# Design review: a nanobody against N5-carboxyaminoimidazole ribonucleotide mutase

The starting design is a 123-residue nanobody (VHH) modelled against N5-carboxyaminoimidazole ribonucleotide mutase from Candidatus Gottesmanbacteria, or possibly one domain of it. All structures and changes in binding here come from computation, not measurement. Numbering runs sequentially along each chain, without an antibody scheme.

Target: MIVIIAGSERDAETYKEIARNLEKFLVPFKVHIASAHKTPEYLLKILDSYEKKQKPLIYICVAGRSNALGGFVDAHTVYPVINCPPKSAAFAGLDILSSLRMPSGIAALTVLEADQASLAAVKMLALQNKRLKNKIVTFQNQMKKEVLKINQ

Starting design: QVQLQESGGGLVQAGGSLRLSCAASGQTFGIPVMGWFRQAPGKEREFVALIMSYSGLTYYADSVQGRFTISRDNAETTVYLQMNSLKPEDTAVYYCAASTISELVPDSEDLYWGQGTQVTVSS

The predicted pose of the binder on its target:
């Protein structure tokens, strides 16, 4: 299962694109809006609800600028966390460092493109899911066909 | 937490058409899939159609493929089932379903049902 957490409704372009790509893989997911800075207690309530279930899951966190979300979530779960910050020209693009420069002991990953963040999460789930592994193989074979077709 | 209200059922002649509507209310944020099921008397509830909220992908049961079309409004609060070329075999109670997870699994705790609307197709 994949849990998408976006810091704001303003991140809709990014988190909707992530969700759209997960639907193509037929992967179960949920979407939440919660801010690590503005609504930390609500964010913890969401995380506690998933951690209690003790089922394999991946978090995808969508927040930009001074991004606290991915690191906050990573500190409160044993499951993988992927940052997918919205595209931004803020601070000449240097705001991306807040998603890359994690403190010691924090293992949040960063994937910049929404479709690639979805695929990364699907690949992590596929380590223990043969159905998803087969879907990834099909997806990769289709990409190969499309490239080779250009040479025709 | 999610309430679903169907409308548009009724009596129709074989070969006719009906359009069902399902309005979602309550905690509708993030609903990834909505769809329709039907139950004829003495039969199990069966899948009819679904629409995925983010991609707009649609899926149909073989028995309705090419005759029924599922769609949603731009606000994504109402889902429609256009039923064309109706047959007496389509007679059933039609239930709207919504899931807070991207699957329509009938016994799931994430699944919400409407009250149902009767469709009767006379020969």
């Amino acid at each position: 299962m994949i849990v998408i957490i976006a810091g704001s409704e303003r991140d809709a372009e990014t988190y909707k694109e992530i969700a759209r790509n997960l639907e193509k893989f037929l992967v179960p997911f949920k979407v939440h809006i919660a801010s690590a800075h503005k609504t930390p207690e609500y964010l913890l309530k969401i995380l506690d609800s998933y951690e209690k279930k003790q089922k394999p899951l991946i978090y995808i966190c969508v927040a930009g600028r001074s991004n606290a979300l991915g690191g906050f979530v990573d500190a409160h779960t044993v499951y993988p966390v992927i940052n997918c910050p919205p595209k931004s020209a803020a601070f000449a693009g240097l705001d991306i460092l807040s998603s890359l420069r994690m403190p010691s002991g924090i293992a949040a990953l960063t994937v910049l493109e929404a479709d690639q963040a979805s695929l990364a999460a699907v690949k992590m789930l596929a380590l223990q899911n043969k159905r998803l592994k087969n879907k990834i193989v099909t997806f990769q074979n289709q990409m190969k066909k499309e490239v080779l077709k250009i040479n025709q | 937490q999610v309430q679903l209200q169907e409308s548009g059922g009724g009596l129709v002649q074989a070969g006719g058409s009906l359009r069902l509507s399902c309005a979602a209310s309550g905690q509708t944020f993030g609903i990834p899939v909505m769809g329709w099921f039907r139950q004829a008397p003495g039969k199990e509830r069966e899948f009819v159609a679904l629409i995925m909220s983010y991609s707009g992908l649609t899926y149909y049961a073989d028995s309705v493929q090419g005759r029924f079309t599922i769609s949603r409004d731009n606000a994504e609060t109402t889902v429609y089932l256009q039923m064309n070329s109706l047959k007496p075999e389509d007679t059933a109670v039609y239930y709207c379903a919504a899931s807070t997870i991207s699957e329509l699994v009938p016994d799931s705790e994430d699944l919400y049902w409407g009250q149902g609307t009767q469709v009767t197709v006379s020969s």

The nanobody sits across a target helix, the loop after it and the following strand. In CDR1, binder F29 lies against target Y15, V31, H32 and I33. CDR2 covers the helix, with binder Y54 reaching target K16, A19, R20, E23 and F29, and binder S55 hydrogen-bonding to target E23. In CDR3, binder S102 hydrogen-bonds to the backbone of target V27 and F29, while binder D110 forms a salt bridge with target K30.

Swaps always name binder residues, and each trial is built on and compared with the current lead, the best design so far.

## Around the target's L26–P28 loop and the nanobody core

Trial 1 combines Y59T with I101E and is predicted to be deleterious. Y59 in CDR2 only grazes target L26, and threonine makes no steady contact. In CDR3, I101 rests on target M1 and P28, whereas glutamate touches M1 and K30, without a salt bridge. Putting a charge on this nonpolar patch may be costly, though either swap could be responsible.

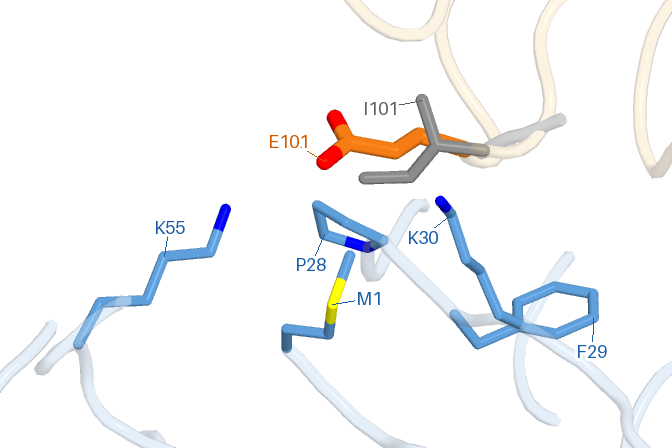
I101E beside target M1, P28 and K30, with the old side chain gray, the new one orange and the target's residues blue. Throughout, dashed lines are the polar contacts of just the one model drawn; the discussion ignores those that don't recur across predictions.

Trial 2, M52N with I101A, scores below the starting design. M52 in CDR2 lies against target E23 and L26, but asparagine reaches only E23. Alanine trades target M1 and P28 for K30, and binder S102 gains contact with P28 while losing its bond to V27. Both swaps remove hydrophobic surface, a plausible cause.

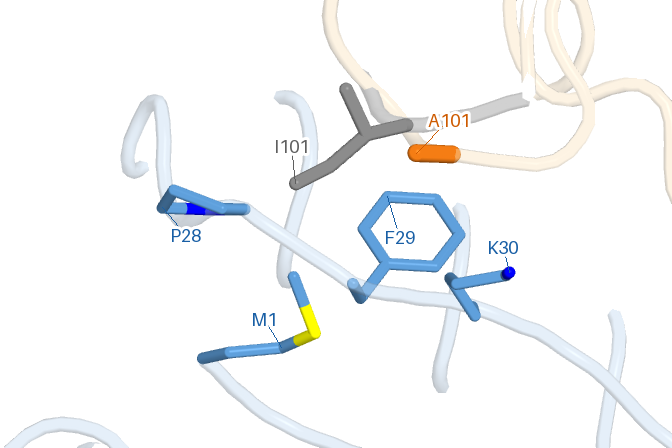
I101A with target M1, P28, F29 and K30.

Trial 3 pairs M52F with Y59R and comes out ahead in the prediction. F52 meets the same target E23 and L26 as methionine, and R59 brushes L26 as tyrosine did. A rigid ring may fit that surface more snugly, but the contacts neither explain the gain nor separate the swaps. Both enter the current lead.

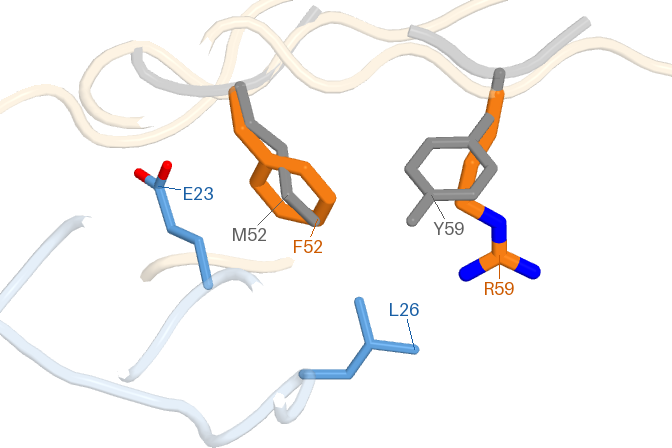
M52F and Y59R next to target E23 and L26.

Trial 4, M34R alone, gives a better predicted binder. Neither side chain at this position, at the end of CDR1, touches the target steadily, so any effect is presumably indirect, perhaps through support of the binding loops. R34 is carried forward.

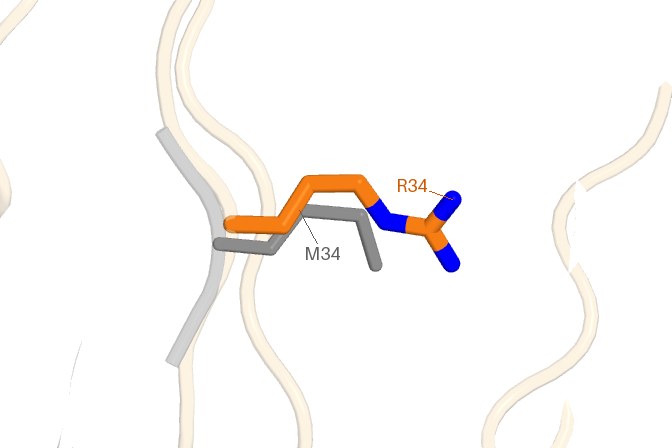
M34R, with no target residue close enough to be drawn.

## The helix face and the CDR3 contacts

Trial 5 makes Y54F and R59L, and scores far below the current lead. Phenylalanine keeps most of the tyrosine's contacts, including the backbone hydrogen bond to target E23, but loses V31, which Y54 reaches in the current lead. R59 now rests on target L26, and leucine gives that up. Either the missing hydroxyl or the shorter reach at 59 could matter.

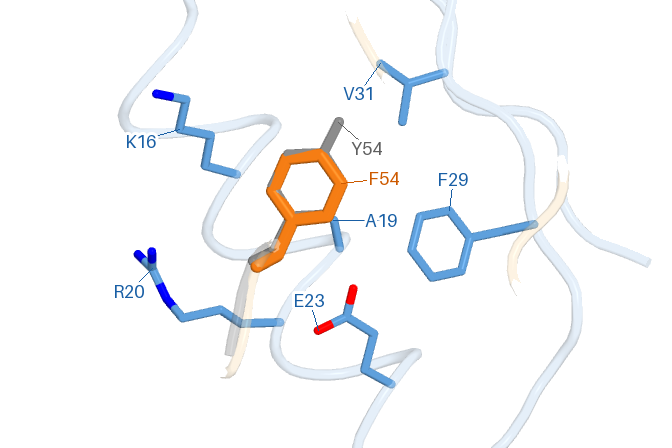
Y54F among target K16, A19, R20, E23, F29 and V31.

Trial 6, T100W with I101F, is predicted to be strongly deleterious. T100 only skims target F29 and K30, while tryptophan leans on K30. F101 keeps target M1 and P28 but loses K30, which I101 also touches in the current lead. Binder S102 loses its hydrogen bonds to target F29 and bonds to the L26 backbone instead, and binder F29 leaves target H32. Although binder S53 gains a bond to target E23, the two large rings seem to push CDR3 out of register.

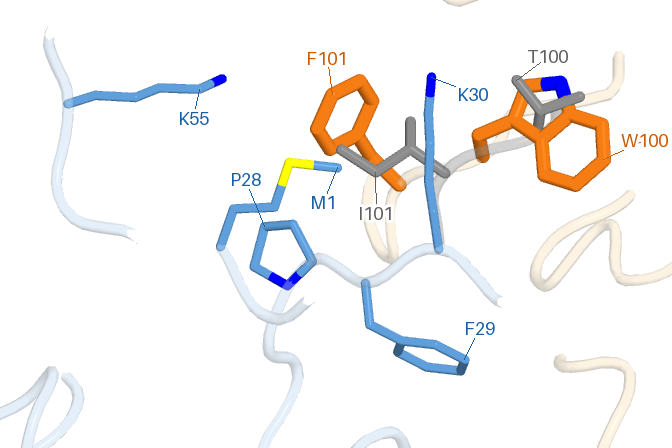
T100W and I101F near target M1, P28, F29 and K30.

Trial 7 is the single swap E103Y, a much poorer predicted binder. Both side chains lie against target P28, but the salt bridge between binder E109 and target K53 disappears. Glutamate may help position the rest of CDR3 in a way that direct contacts do not reveal.

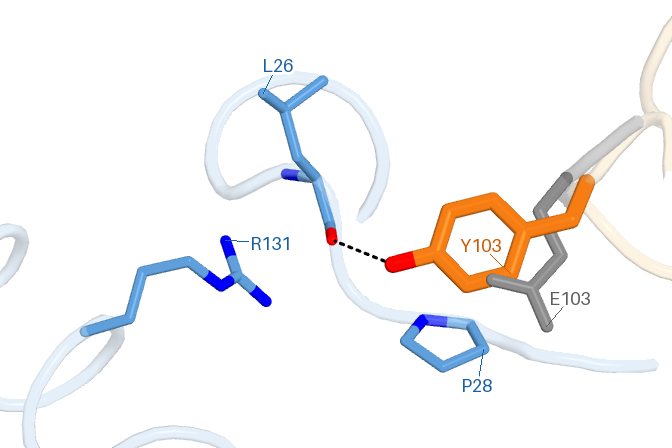
E103Y with target L26, P28 and R131.

Trial 8, S102V with E103Q, comes out far behind in the prediction. Valine still touches target F29, but it has no hydroxyl, and the serine's side-chain and backbone hydrogen bonds all vanish. Q103 drifts off target P28, binder I101 leaves target M1, and the E109 bridge to target K53 is lost. Binder S53 again gains a bond to target E23, but CDR3 appears to have lost its anchor.

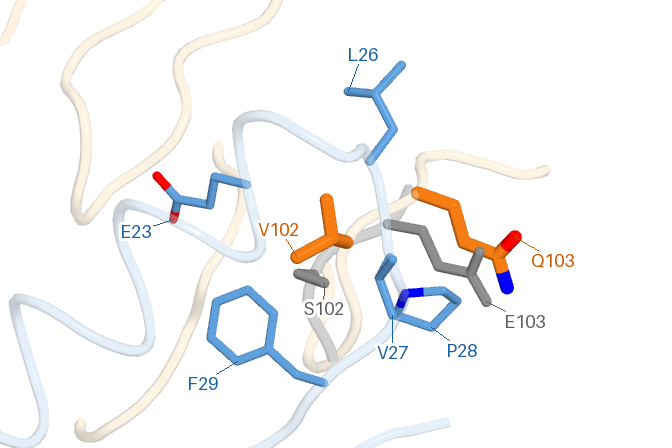
S102V and E103Q beside target L26, V27, P28 and F29.

Trial 9 combines Y54I with S102T and scores well below the current lead. No reliable pose emerges, so the new contacts cannot be read. Isoleucine removes the broad ring from the target helix, and threonine adds a methyl group where serine fits against the target backbone. Either could unseat the nanobody.

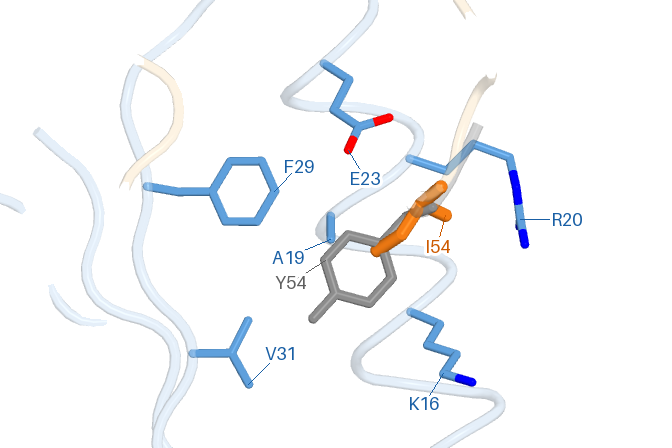
Y54I with target K16, A19, R20, E23, F29 and V31.

Trial 10, Y54F with E103L, is a far poorer predicted binder. F54 again loses target V31, although its backbone now bonds to R20 as well as E23, and binder F29 picks up target E9. L103 keeps target P28, yet the E109 bridge to target K53 breaks, as with the other replacements of E103. The cost of Y54F itself remains unresolved.

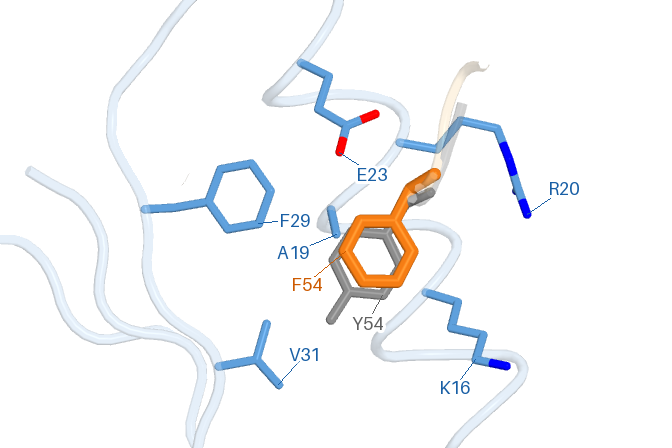
Y54F against target K16, A19, R20, E23, F29 and V31.

## The target strand and the surroundings of E23

Trial 11 changes CDR1 with F29Y and P32K, and is predicted to be deleterious. Binder F29 lies along target Y15, V31, H32 and I33, whereas tyrosine only grazes E9, Y15 and I33. K32 adds target V31 to the proline's contact with target F29, but binder Y54 loses V31, and binder R59 comes near the like-charged target K135. Looser packing and charge repulsion may both contribute.

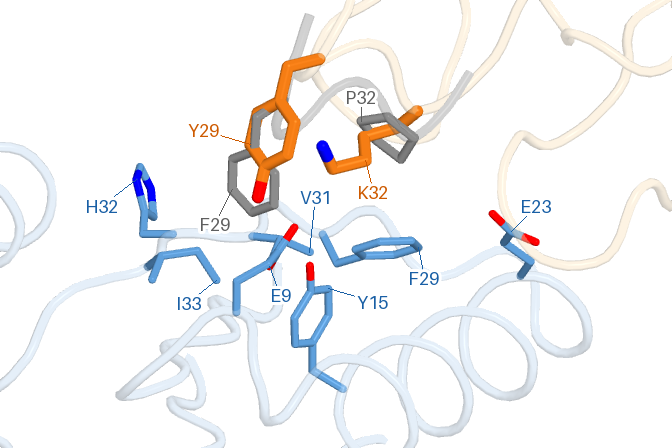
F29Y and P32K with target E9, Y15, F29, V31, H32 and I33.

With F52Y and T100V, trial 12 falls far behind in the prediction. Y52 keeps target E23 and L26, and V100 settles against target K30. The losses appear elsewhere in CDR3: I101 leaves target P28, S102 loses its backbone pairing with target F29, and E109 parts from target K53. These modest swaps may shift the loop, though neither can be singled out.

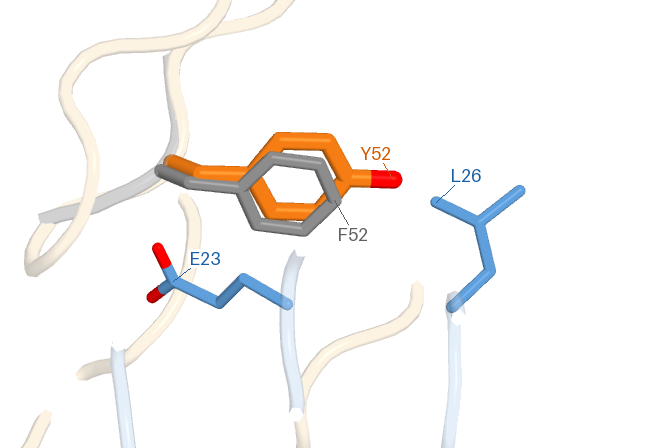
F52Y beside target E23 and L26.

Trial 13, G30W with S102L, scores far below the current lead. The model finds no dependable placement for this variant. G30 in CDR1 lies just within reach of target V31 and may leave no room for tryptophan, while leucine cannot supply the side-chain hydrogen bonds of S102.

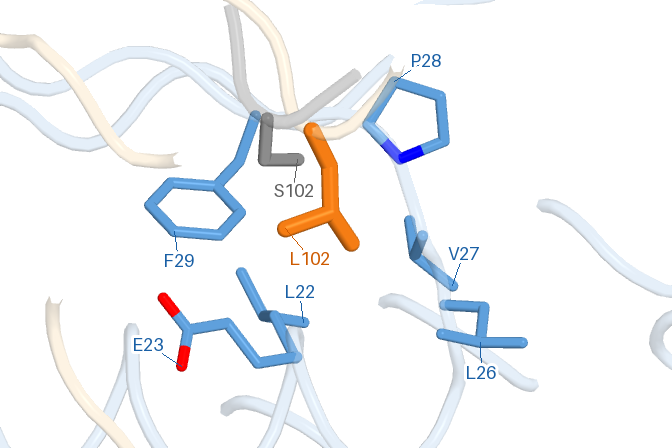
S102L with target L22, E23, L26, V27, P28 and F29.

Trial 14 pairs F52W with I101N and is predicted to be highly deleterious. W52 reaches only the same target E23 and L26 as phenylalanine. N101 retains target K30 but abandons M1 and P28, and the E109 bridge to target K53 is lost. A polar amide probably suits that patch poorly, and the larger ring may add strain.

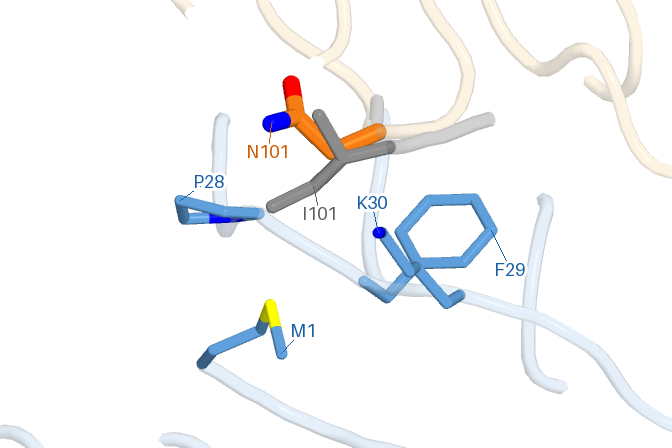
I101N near target M1, P28, F29 and K30.

Trial 15, S55V alone, is a much poorer predicted binder. Valine touches target R20, E23 and K24 and keeps the backbone bond to E23, but loses the serine's side-chain bond to it. Binder F29 also leaves target Y15 and V31, and binder Y54 leaves V31. Extra packing apparently cannot replace a hydroxyl placed against the carboxylate.

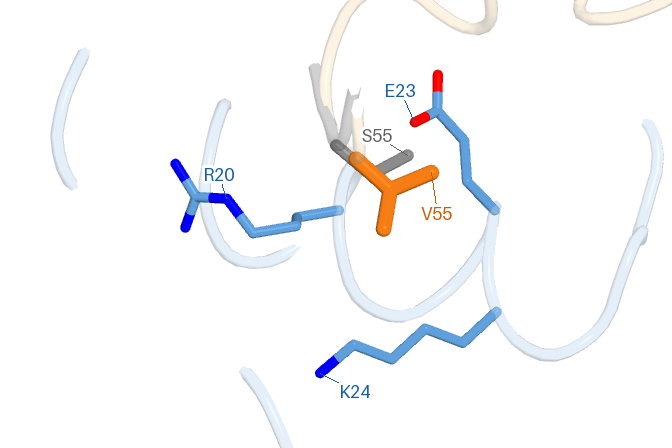
S55V with target R20, E23 and K24.

Trial 16 combines P32M with S53T and is predicted to be beneficial. P32 touches only target F29, while methionine extends across F29, K30 and V31. S53 scarcely meets target E23, whereas T53 forms a backbone hydrogen bond to it. Binder F29 loses target Y15, but broader nonpolar cover of the strand, a steadier CDR2, or both may outweigh that. The two swaps join the current lead.

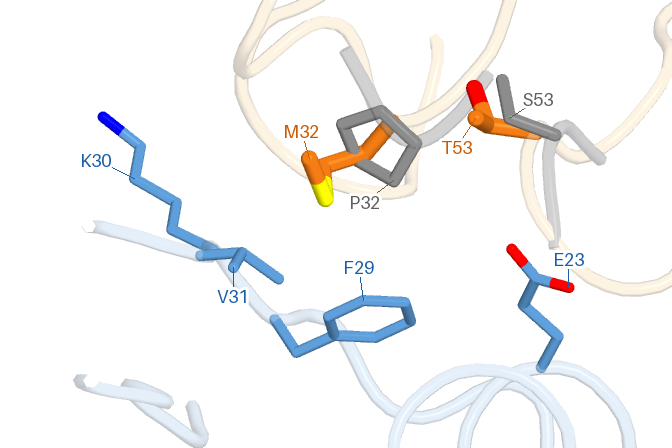
P32M and S53T with target E23, F29, K30 and V31.

Trial 17, F29M with S55Q, comes out far behind in the prediction. Binder F29 by now touches only target I33, as does methionine. Q55 keeps its packing on target R20 and E23 and its backbone bond, but loses the side-chain bond to E23. This echoes S55V and suggests that glutamine is too long to make the bond, though F29M may share the cost.

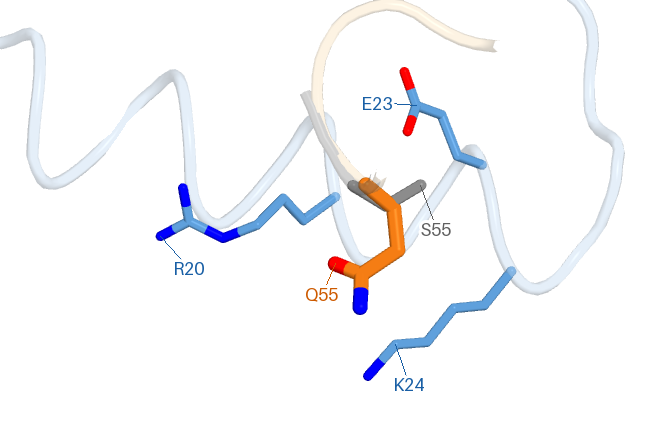
S55Q beside target R20, E23 and K24.

## The interface as a whole

The best design comes from trial 16 and carries P32M, M34R, M52F, S53T and Y59R. It is a far better predicted binder than the start, and its interface is modelled with confidence.

Final design: QVQLQESGGGLVQAGGSLRLSCAASGQTFGIMVRGWFRQAPGKEREFVALIFTYSGLTRYADSVQGRFTISRDNAETTVYLQMNSLKPEDTAVYYCAASTISELVPDSEDLYWGQGTQVTVSS

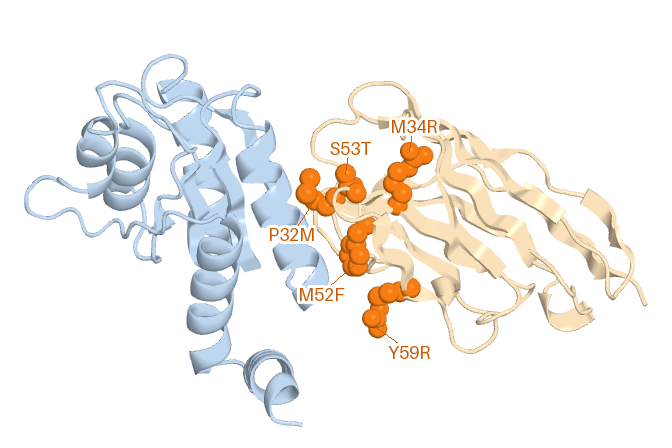
The final complex, with the target pale blue, the binder pale orange and side chains that differ from the start as orange spheres.

On the helix, the predictions favor a binder that surrounds target E23 with hydrogen bonds, from the backbone of residues 53 to 55 and the small hydroxyl of S55. They favor tyrosine at 54 spanning helix and strand, and phenylalanine at 52 with arginine at 59 over target L26. Arginine is also preferred to methionine at binder position 34, away from the target.

Along the loop and strand, they favor binder M32 over target F29 to V31, binder F29 near target I33, and a medium-sized hydrophobe such as I101 on target M1 and P28. Binder S102 supplies hydrogen bonds to the target backbone, E103 rests on target P28, and E109 and D110 pair with target K53 and K30.

The clearest changes to avoid, each tested alone, are valine at 55 and tyrosine at 103. Paired swaps also argue, less directly, against replacing Y54 or S102, enlarging G30, T100 or F52, and putting a polar, tiny or aromatic side chain at 101.